# Design review: an antibody Fv against translation initiation factor IF-1

A glutamate sits on an exposed strand of bacterial translation initiation factor IF-1, where a tyrosine, a lysine and an arginine from one loop of the starting antibody Fv converge. All structures and outcomes in this review come from computation, not experiment.

Target sequence: MAQSRNQAIDGVVTEALPNTMFKVELSDGREILATLKGILRRRYVRIFPGDNVKVEMTQYDKDRGRIVFKYRK

Starting Fv: VH: QVQLVQSGAEVKKPGASVKVSCKASGYTFTDYALHWVRQAPGQGLEWMGYIKPPSGRTKYNEKFKGKATMTSDTSASTAYMELSSLRSDDTAVYYCARFLGPSSAGFAYWGQGTTVTVSS VL: DIVMTQSPSTLSASVGDRVTITCKASQSIRNLLAWYQQKPGKAPKLLISDASSLQSGVPSRFSGSGSGTEFTLTISSLQPDDFATYFCQQYNFFPSTFGQGTKLEIK

The two are predicted to dock like this:
Amino acid sequence: MAQSRNQAIDGVVTEALPNTMFKVELSDGREILATLKGILRRRYVRIFPGDNVKVEMTQYDKDRGRIVFKYRK
Amino acid sequence: QVQLVQSGAEVKKPGASVKVSCKASGYTFTDYALHWVRQAPGQGLEWMGYIKPPSGRTKYNEKFKGKATMTSDTSASTAYMELSSLRSDDTAVYYCARFLGPSSAGFAYWGQGTTVTVSS
Amino acid sequence: DIVMTQSPSTLSASVGDRVTITCKASQSIRNLLAWYQQKPGKAPKLLISDASSLQSGVPSRFSGSGSGTEFTLTISSLQPDDFATYFCQQYNFFPSTFGQGTKLEIK
Repeated sequence: MAQSRNQAIDGVVTEALPNTMFKVELSDGREILATLKGILRRRYVRIFPGDNVKVEMTQYDKDRGRIVFKYRK
Repeated sequence: QVQLVQSGAEVKKPGASVKVSCKASGYTFTDYALHWVRQAPGQGLEWMGYIKPPSGRTKYNEKFKGKATMTSDTSASTAYMELSSLRSDDTAVYYCARFLGPSSAGFAYWGQGTTVTVSS
Repeated sequence: DIVMTQSPSTLSASVGDRVTITCKASQSIRNLLAWYQQKPGKAPKLLISDASSLQSGVPSRFSGSGSGTEFTLTISSLQPDDFATYFCQQYNFFPSTFGQGTKLEIK
């Protein structure tokens, strides 16, 4: 796993989509599609529009990322 | 087709405020954030922040928190930036700009710029 | 904040020359870098995004390369329309930051 090479960026979920996908508005104003990181899925973490999240993007992530953390609020 | 048209030049005294507008056309206003970038004389470009309609969510460069306030009017497809407590070092050209696509970085579209001059 | 340092600050060149402008980042920004051209009194014009992706309508004599901390903009055969100031911008880290600019002058 190459976690040290990934950019982590904060965002807010704007839409929940089928197949555990989400639209997320990043803190730089971009909108990307995100999935849940596997451990969050296995723990049945629920993600709703308006939730603040941390998104991890990889070298292949032109417009996609993975939610790795849900902030409380 | 995409067009960002800004309000005209402003001359202000220190302590005043100014509100710059950026009217968007040629695209769905609510699909994109509108960013503000300044260019002071003798300095490069500085990213100030963005506003995302229709939610009105903003994100500011820390350098400009307290100086700039960004708002938008979705019904008019217009973004605004107000600069408060103006000082002479706020003299600059202020641009609004939009990314190429909703998930693509790079400012492909720019307003023509609004010159704000602050002189005592 | 990520400091973007351009070199040279001013470059004099003749029509037909091959010109290279360099941008260095204070930390790795992967390939998340754009190049802009700006003429006096006008807004910047996007030339290249993601280090090497040429914007539609930009002449093919412009090319970009690099990743990590070092990036170059190359104009393979300089034309009269190319005399301008050039800026790089990183968008890997918040806040996004620009280089100080490189002024490309005739002769």

H: and L: mark the binder's heavy and light chains, and unprefixed residues belong to the target. Numbering is sequential along each chain and follows no antibody scheme. The glutamate is E25, and the site continues through the S27–D28 turn to G29, R30 and E31, with Q7, I9, V12 and the stretch from M57 to D63 alongside.

## The light-chain loops and the E25 strand

Trial 1 changes F to Y at position L:93, and this variant is predicted to bind more tightly than the start. The CDR-L3 phenylalanine only grazes target Q7, and the tyrosine has no stable contact. Elsewhere, H:Y50 gains packing against E25 but loses its hydrogen bond to the S27 backbone, while L:R30 loses its bond to Q7. These contacts do not explain the gain. The variant becomes the running best.

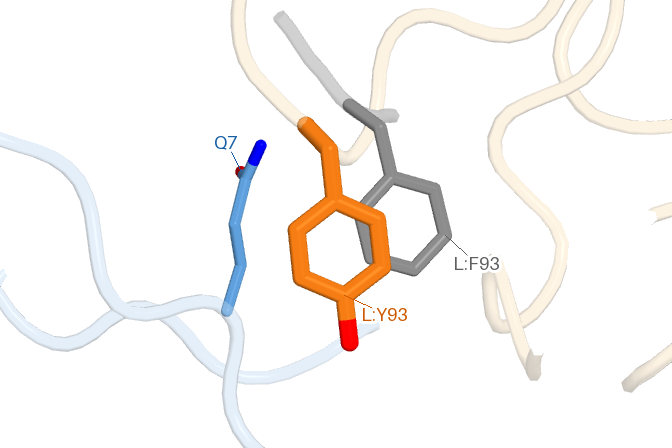
F to Y at position L:93 beside target Q7, with the old side chain gray, the new one orange and the target blue. Only one of the repeated predictions is pictured each time, with dashes for its possible hydrogen bonds; the description keeps to bonds found in a majority of the models.

Trial 2 alters the binder by R to N at position L:30, and its predicted grip loosens greatly. In the running best, this CDR-L1 arginine hydrogen-bonds to the backbone of target R5 and lies against N6 and Q7. The variant cannot be placed reliably on the target. Asparagine can also donate hydrogen bonds, so the missing feature may be reach or charge.

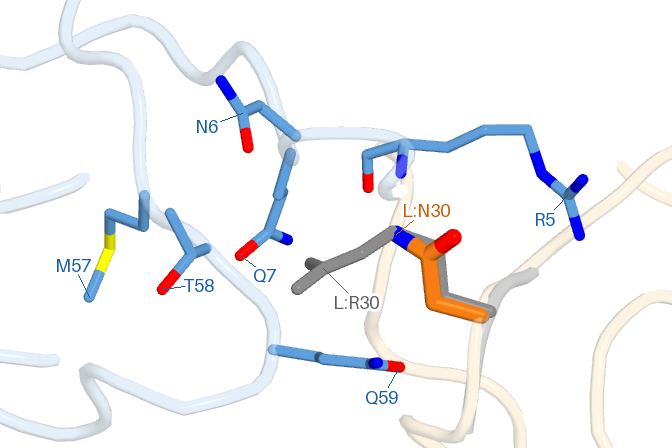
R to N at position L:30, overlaid on the earlier pose, with target R5 to Q7 and M57 to Q59.

If the binder is given Y to V at position H:50, as in trial 3, it is expected to bind worse. The CDR-H2 tyrosine hydrogen-bonds to target E25 and the L26 backbone while resting against E25, D28 and G29. The variant's pose is uncertain, but valine, with neither ring nor hydroxyl, probably cannot cover this stretch.

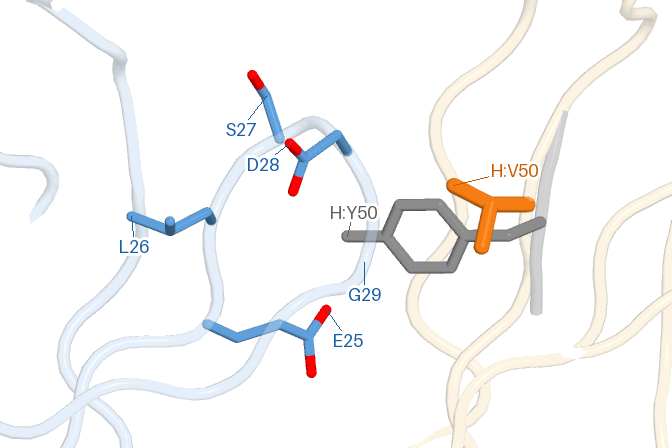
Y to V at position H:50, overlaid on the earlier pose, with target E25 to G29.

What trial 4, R to S at position L:30, does to predicted binding is reduce it sharply. No dependable pose emerges. Serine, like asparagine, is short and neutral, which again suggests that polarity alone cannot replace the arginine's contacts with target R5 to Q7.

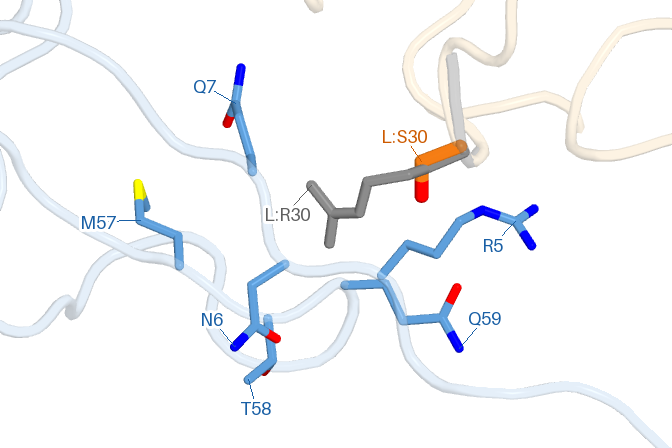
R to S at position L:30, overlaid on the earlier pose, with target R5 to Q7 and M57 to Q59.

Trial 5, F to E at position L:94, is modelled as weaker than the running best. The phenylalanine only brushes target S27, whereas the glutamate packs against it and hydrogen-bonds to both S27 and the D28 backbone. However, H:Y50 loses its E25 packing and its L26 backbone bond, and L:D50 loses a salt bridge to K62. Those losses, perhaps together with an acid placed near D28, appear to outweigh the new bonds.

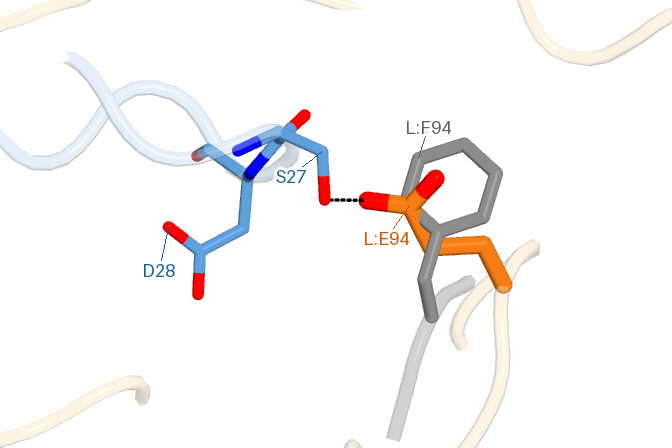
F to E at position L:94, with target S27 and D28.

## CDR-H3, CDR-H2 and the strands they meet

Trial 6 combines S to N at position H:103 with N to L at position L:31, and the variant is predicted to bind far less tightly than the running best. Beforehand, H:S103 sits against target D63 and L:N31 makes only glancing contact with Q59. The variant has no trustworthy pose, and this trial alone cannot apportion the loss.

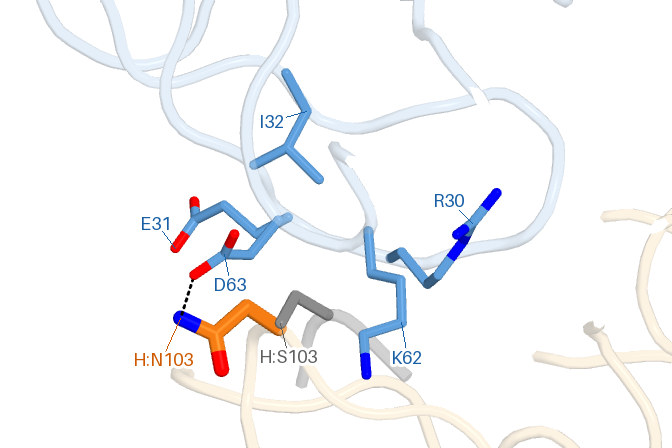
S to N at position H:103, with target R30 to I32, K62 and D63.

Trial 7 alters the binder by F to L at position H:99, which loosens its modelled grip. The CDR-H3 phenylalanine lies against target R30, and the leucine variant cannot be positioned with confidence. Leucine remains hydrophobic, so the loss suggests that a flat aromatic face suits the target arginine better than a branched chain does.

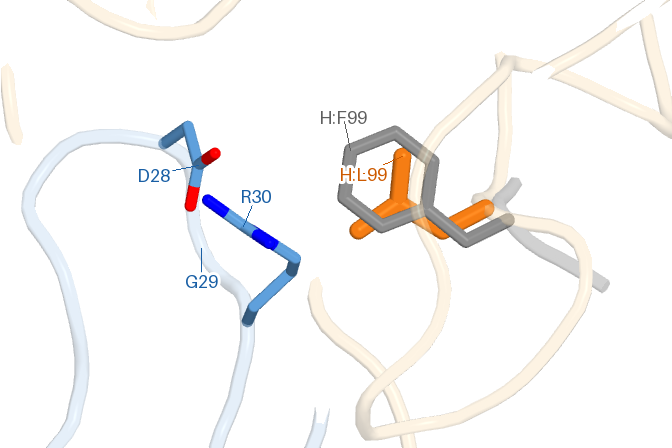
F to L at position H:99, with target D28, G29 and R30.

Given R to H at position H:57 in trial 8, the binder is expected to bind much worse. The arginine packs against target V12 and forms a salt bridge with E25. The variant's placement is unresolved, but histidine is shorter and mostly uncharged at neutral pH, so it probably cannot sustain that pairing.

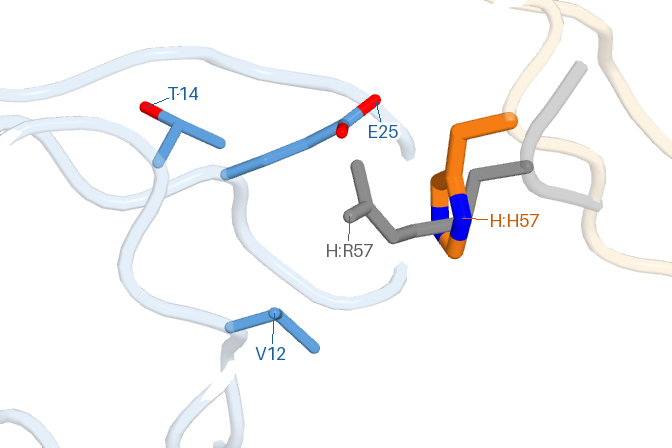
R to H at position H:57, with target V12, T14 and E25.

The effect of trial 9, S to N at position H:103 alone, is a large drop in predicted binding, again without a reliable pose. This edit is therefore enough to cause a loss like that of trial 6, although the effect of the L:31 edit remains unknown. The space where serine meets target D63 may be too tight for a larger side chain.

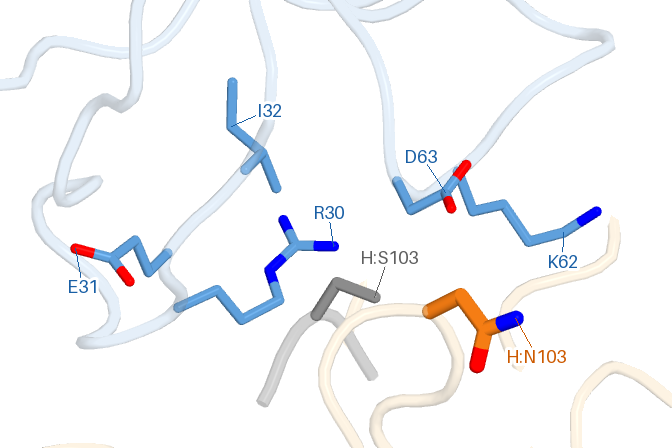
S to N at position H:103, with target R30 to I32, K62 and D63.

Trial 10, R to Y at position H:57, is computed to be far weaker than the running best. No credible pose shows where the ring goes. Tyrosine offers bulk that might cover target V12 but no positive charge for E25, so together with histidine it points to the salt bridge as the likely requirement.

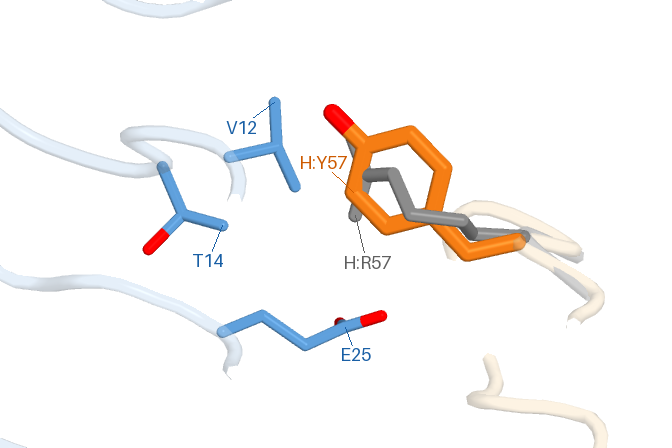
R to Y at position H:57, overlaid on the earlier pose, with target V12, T14 and E25.

Trial 11 changes F to P at position H:99, and this variant is predicted to bind much less tightly than the running best. Its binding geometry is uncertain. Proline removes the aromatic face that meets target R30 and also constrains the CDR-H3 backbone, which may explain why it costs more than leucine.

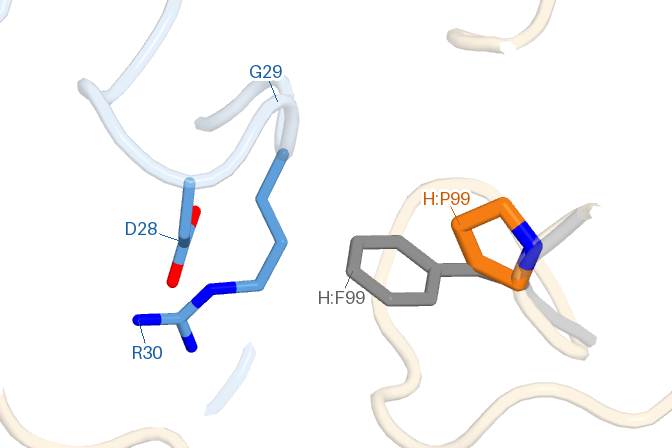
F to P at position H:99, overlaid on the earlier pose, with target D28, G29 and R30.

## The flank around Q7 and K62

Trial 12 alters the binder by L to W at position L:32, and its predicted hold weakens. The leucine rests against target Q7, and the tryptophan keeps that contact while also reaching target R30. The added contact does not explain the loss, though the large ring may be awkward to accommodate.

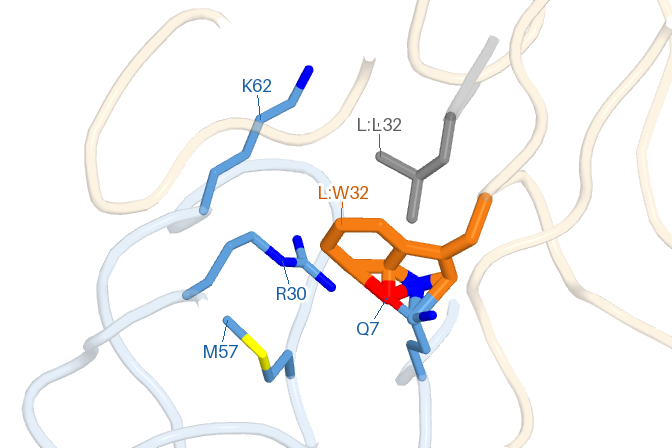
L to W at position L:32, with target Q7, R30, M57 and K62.

If the binder receives G to E at position H:106 and S to T at position L:53, as in trial 13, it is expected to bind better. Neither original residue contacts the target consistently, nor does the new threonine, while the glutamate just reaches target K62. Elsewhere, H:F99 gains packing with G29, H:A105 with target R30 and L:F94 with D28, while L:R30 stops packing against Q7. Attraction to K62 or a reseating of CDR-H3 could contribute, but neither edit is tested alone. Both join the running best.

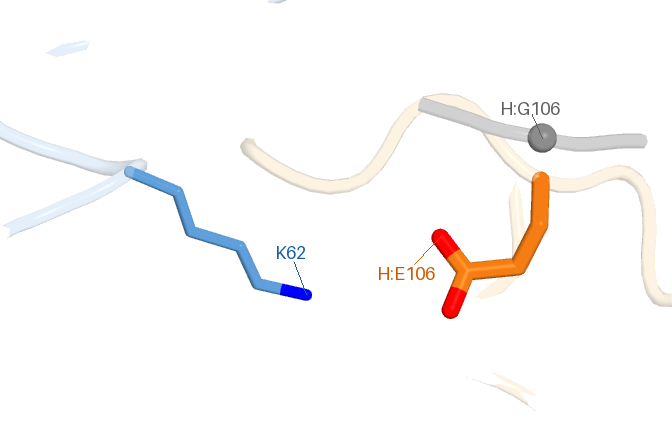
G to E at position H:106, with target K62.

## The hairpin from E25 to E31

What trial 14, Y to F at position H:50, does to modelled binding is reduce it. The ring still lies against target S27, D28 and G29, but the hydrogen bonds to E25 and the L26 backbone disappear, along with the E25 packing. Only the hydroxyl is removed, so it appears to matter in its own right, consistent with the valine result.

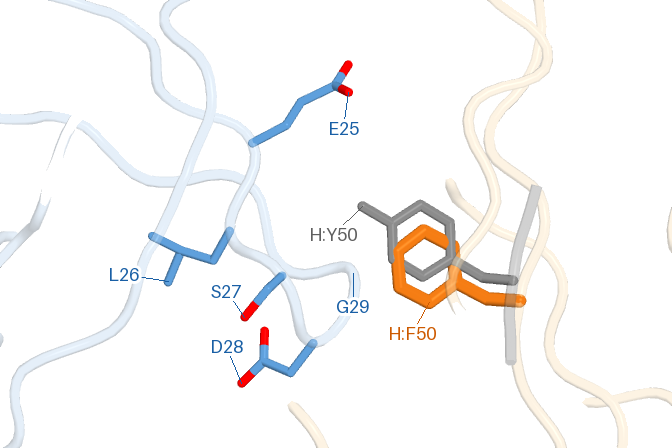
Y to F at position H:50, with target E25 to G29.

Trial 15, K to R at position H:52 with F to G at position H:99, is predicted to be far weaker than the running best. The lysine packs against target E25, and the phenylalanine now spans target D28, G29 and R30. The variant yields no dependable pose. Earlier H:99 edits make the missing ring a plausible cause, but the two effects cannot be separated.

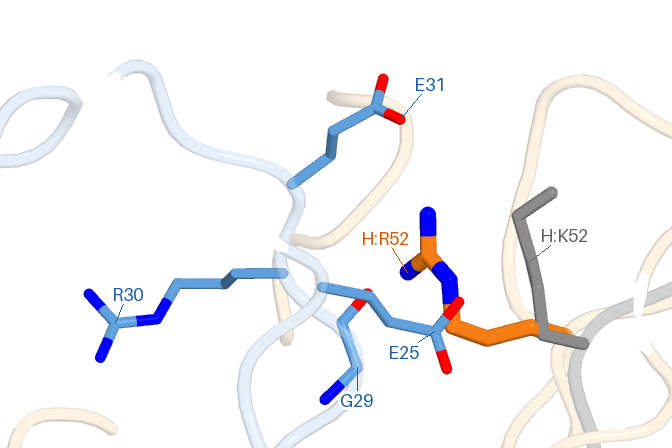
K to R at position H:52, overlaid on the earlier pose, with target E25 and G29 to E31.

Trial 16 pairs F to R at position H:99 with R to S at position L:30, and the variant is computed to bind far less tightly. In the running best, L:R30 now hydrogen-bonds to the backbone of target T58 and Q59 and packs against Q59. The variant cannot be placed reliably. Serine may fall short of that loop, and an arginine at H:99 may repel target R30, so either edit could contribute.

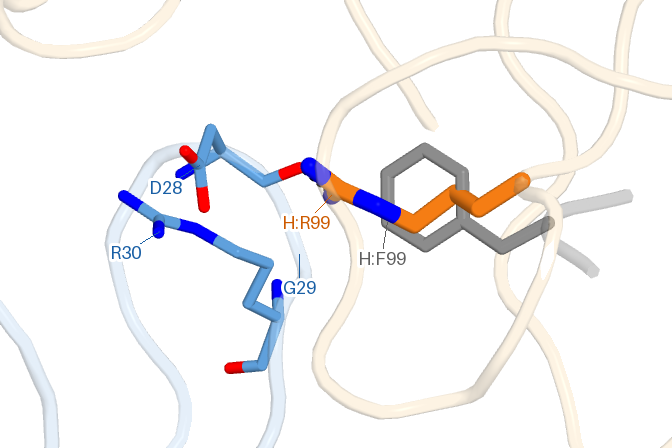
F to R at position H:99, with target D28, G29 and R30.

Trial 17 alters the binder by K to S at position H:59, and its predicted grip tightens. The lysine simply rests against target S27, whereas serine keeps that contact and adds a hydrogen bond to the S27 backbone. New packing also appears between H:W47 and D28, L:D50 and K62, and L:F94 and I9. The smaller residue may let the turn settle closer. The edit is carried forward.

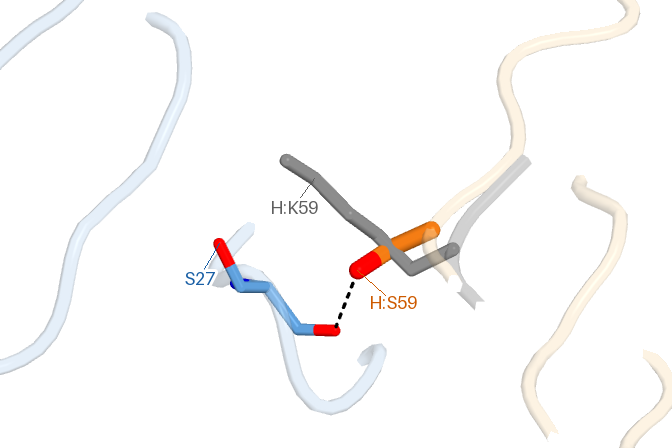
K to S at position H:59, with target S27.

Given S to D at position H:103 in trial 18, the binder is expected to bind worse. In the running best, the serine hydrogen-bonds to the target E31 backbone and sits against D63. Aspartate keeps the packing but loses the bond and brings its negative charge close to D63. These costs probably outweigh the bond that L:R30 gains to the Q59 backbone.

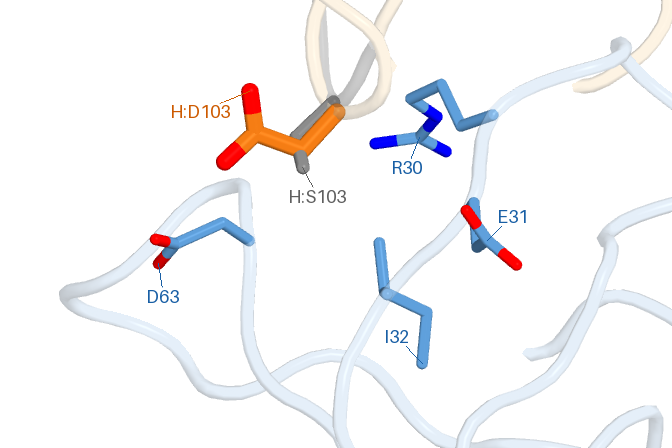
S to D at position H:103, with target R30 to I32 and D63.

## The whole interface

The best design is that of trial 17, which carries F to Y at position L:93, G to E at position H:106, S to T at position L:53 and K to S at position H:59. It is predicted to bind far better than the start, with moderate confidence in the modelled interface.

Its sequence: VH: QVQLVQSGAEVKKPGASVKVSCKASGYTFTDYALHWVRQAPGQGLEWMGYIKPPSGRTSYNEKFKGKATMTSDTSASTAYMELSSLRSDDTAVYYCARFLGPSSAEFAYWGQGTTVTVSS VL: DIVMTQSPSTLSASVGDRVTITCKASQSIRNLLAWYQQKPGKAPKLLISDASTLQSGVPSRFSGSGSGTEFTLTISSLQPDDFATYFCQQYNYFPSTFGQGTKLEIK

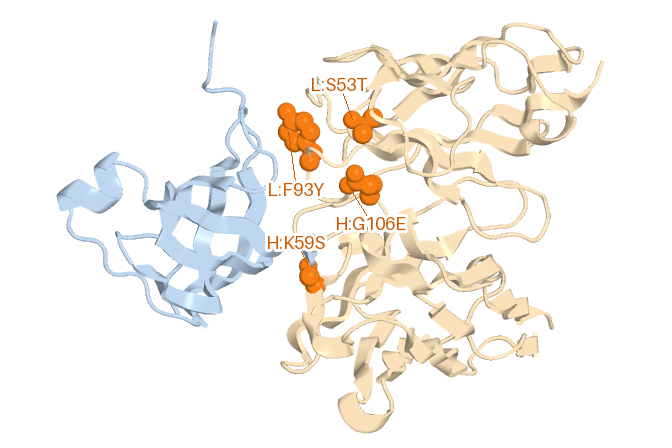
The final complex, with the target pale blue, the binder pale orange and the side chains that differ from the start as orange spheres.

The predictions favor a binder that holds the target's E25 to E31 hairpin with its heavy chain. E25 is best served by a long, positive arginine at H:57 and a tyrosine, hydroxyl included, at H:50. An aromatic ring at H:99 suits target G29 and R30. Small hydrogen-bonding serines at H:59 and H:103 meet the backbone of S27 and E31, respectively.

On the flank, the predictions favor arginine at L:30, although its backbone partner varies between models, along with leucine over tryptophan at L:32 and tyrosine over phenylalanine at L:93. L:F94 covers target I9, S27 and D28. H:E106 and L:D50 both form salt bridges with K62 in the final model, though the benefit of H:E106 is seen only together with L:T53.

The edits to avoid are those that remove the H:57 charge, the H:50 hydroxyl or the H:99 ring, shorten L:30, enlarge H:103, or place an acid beside target D28 or D63. Extra contacts at an edited residue do not by themselves mean better predicted binding, so each edit needs to be judged across the whole interface.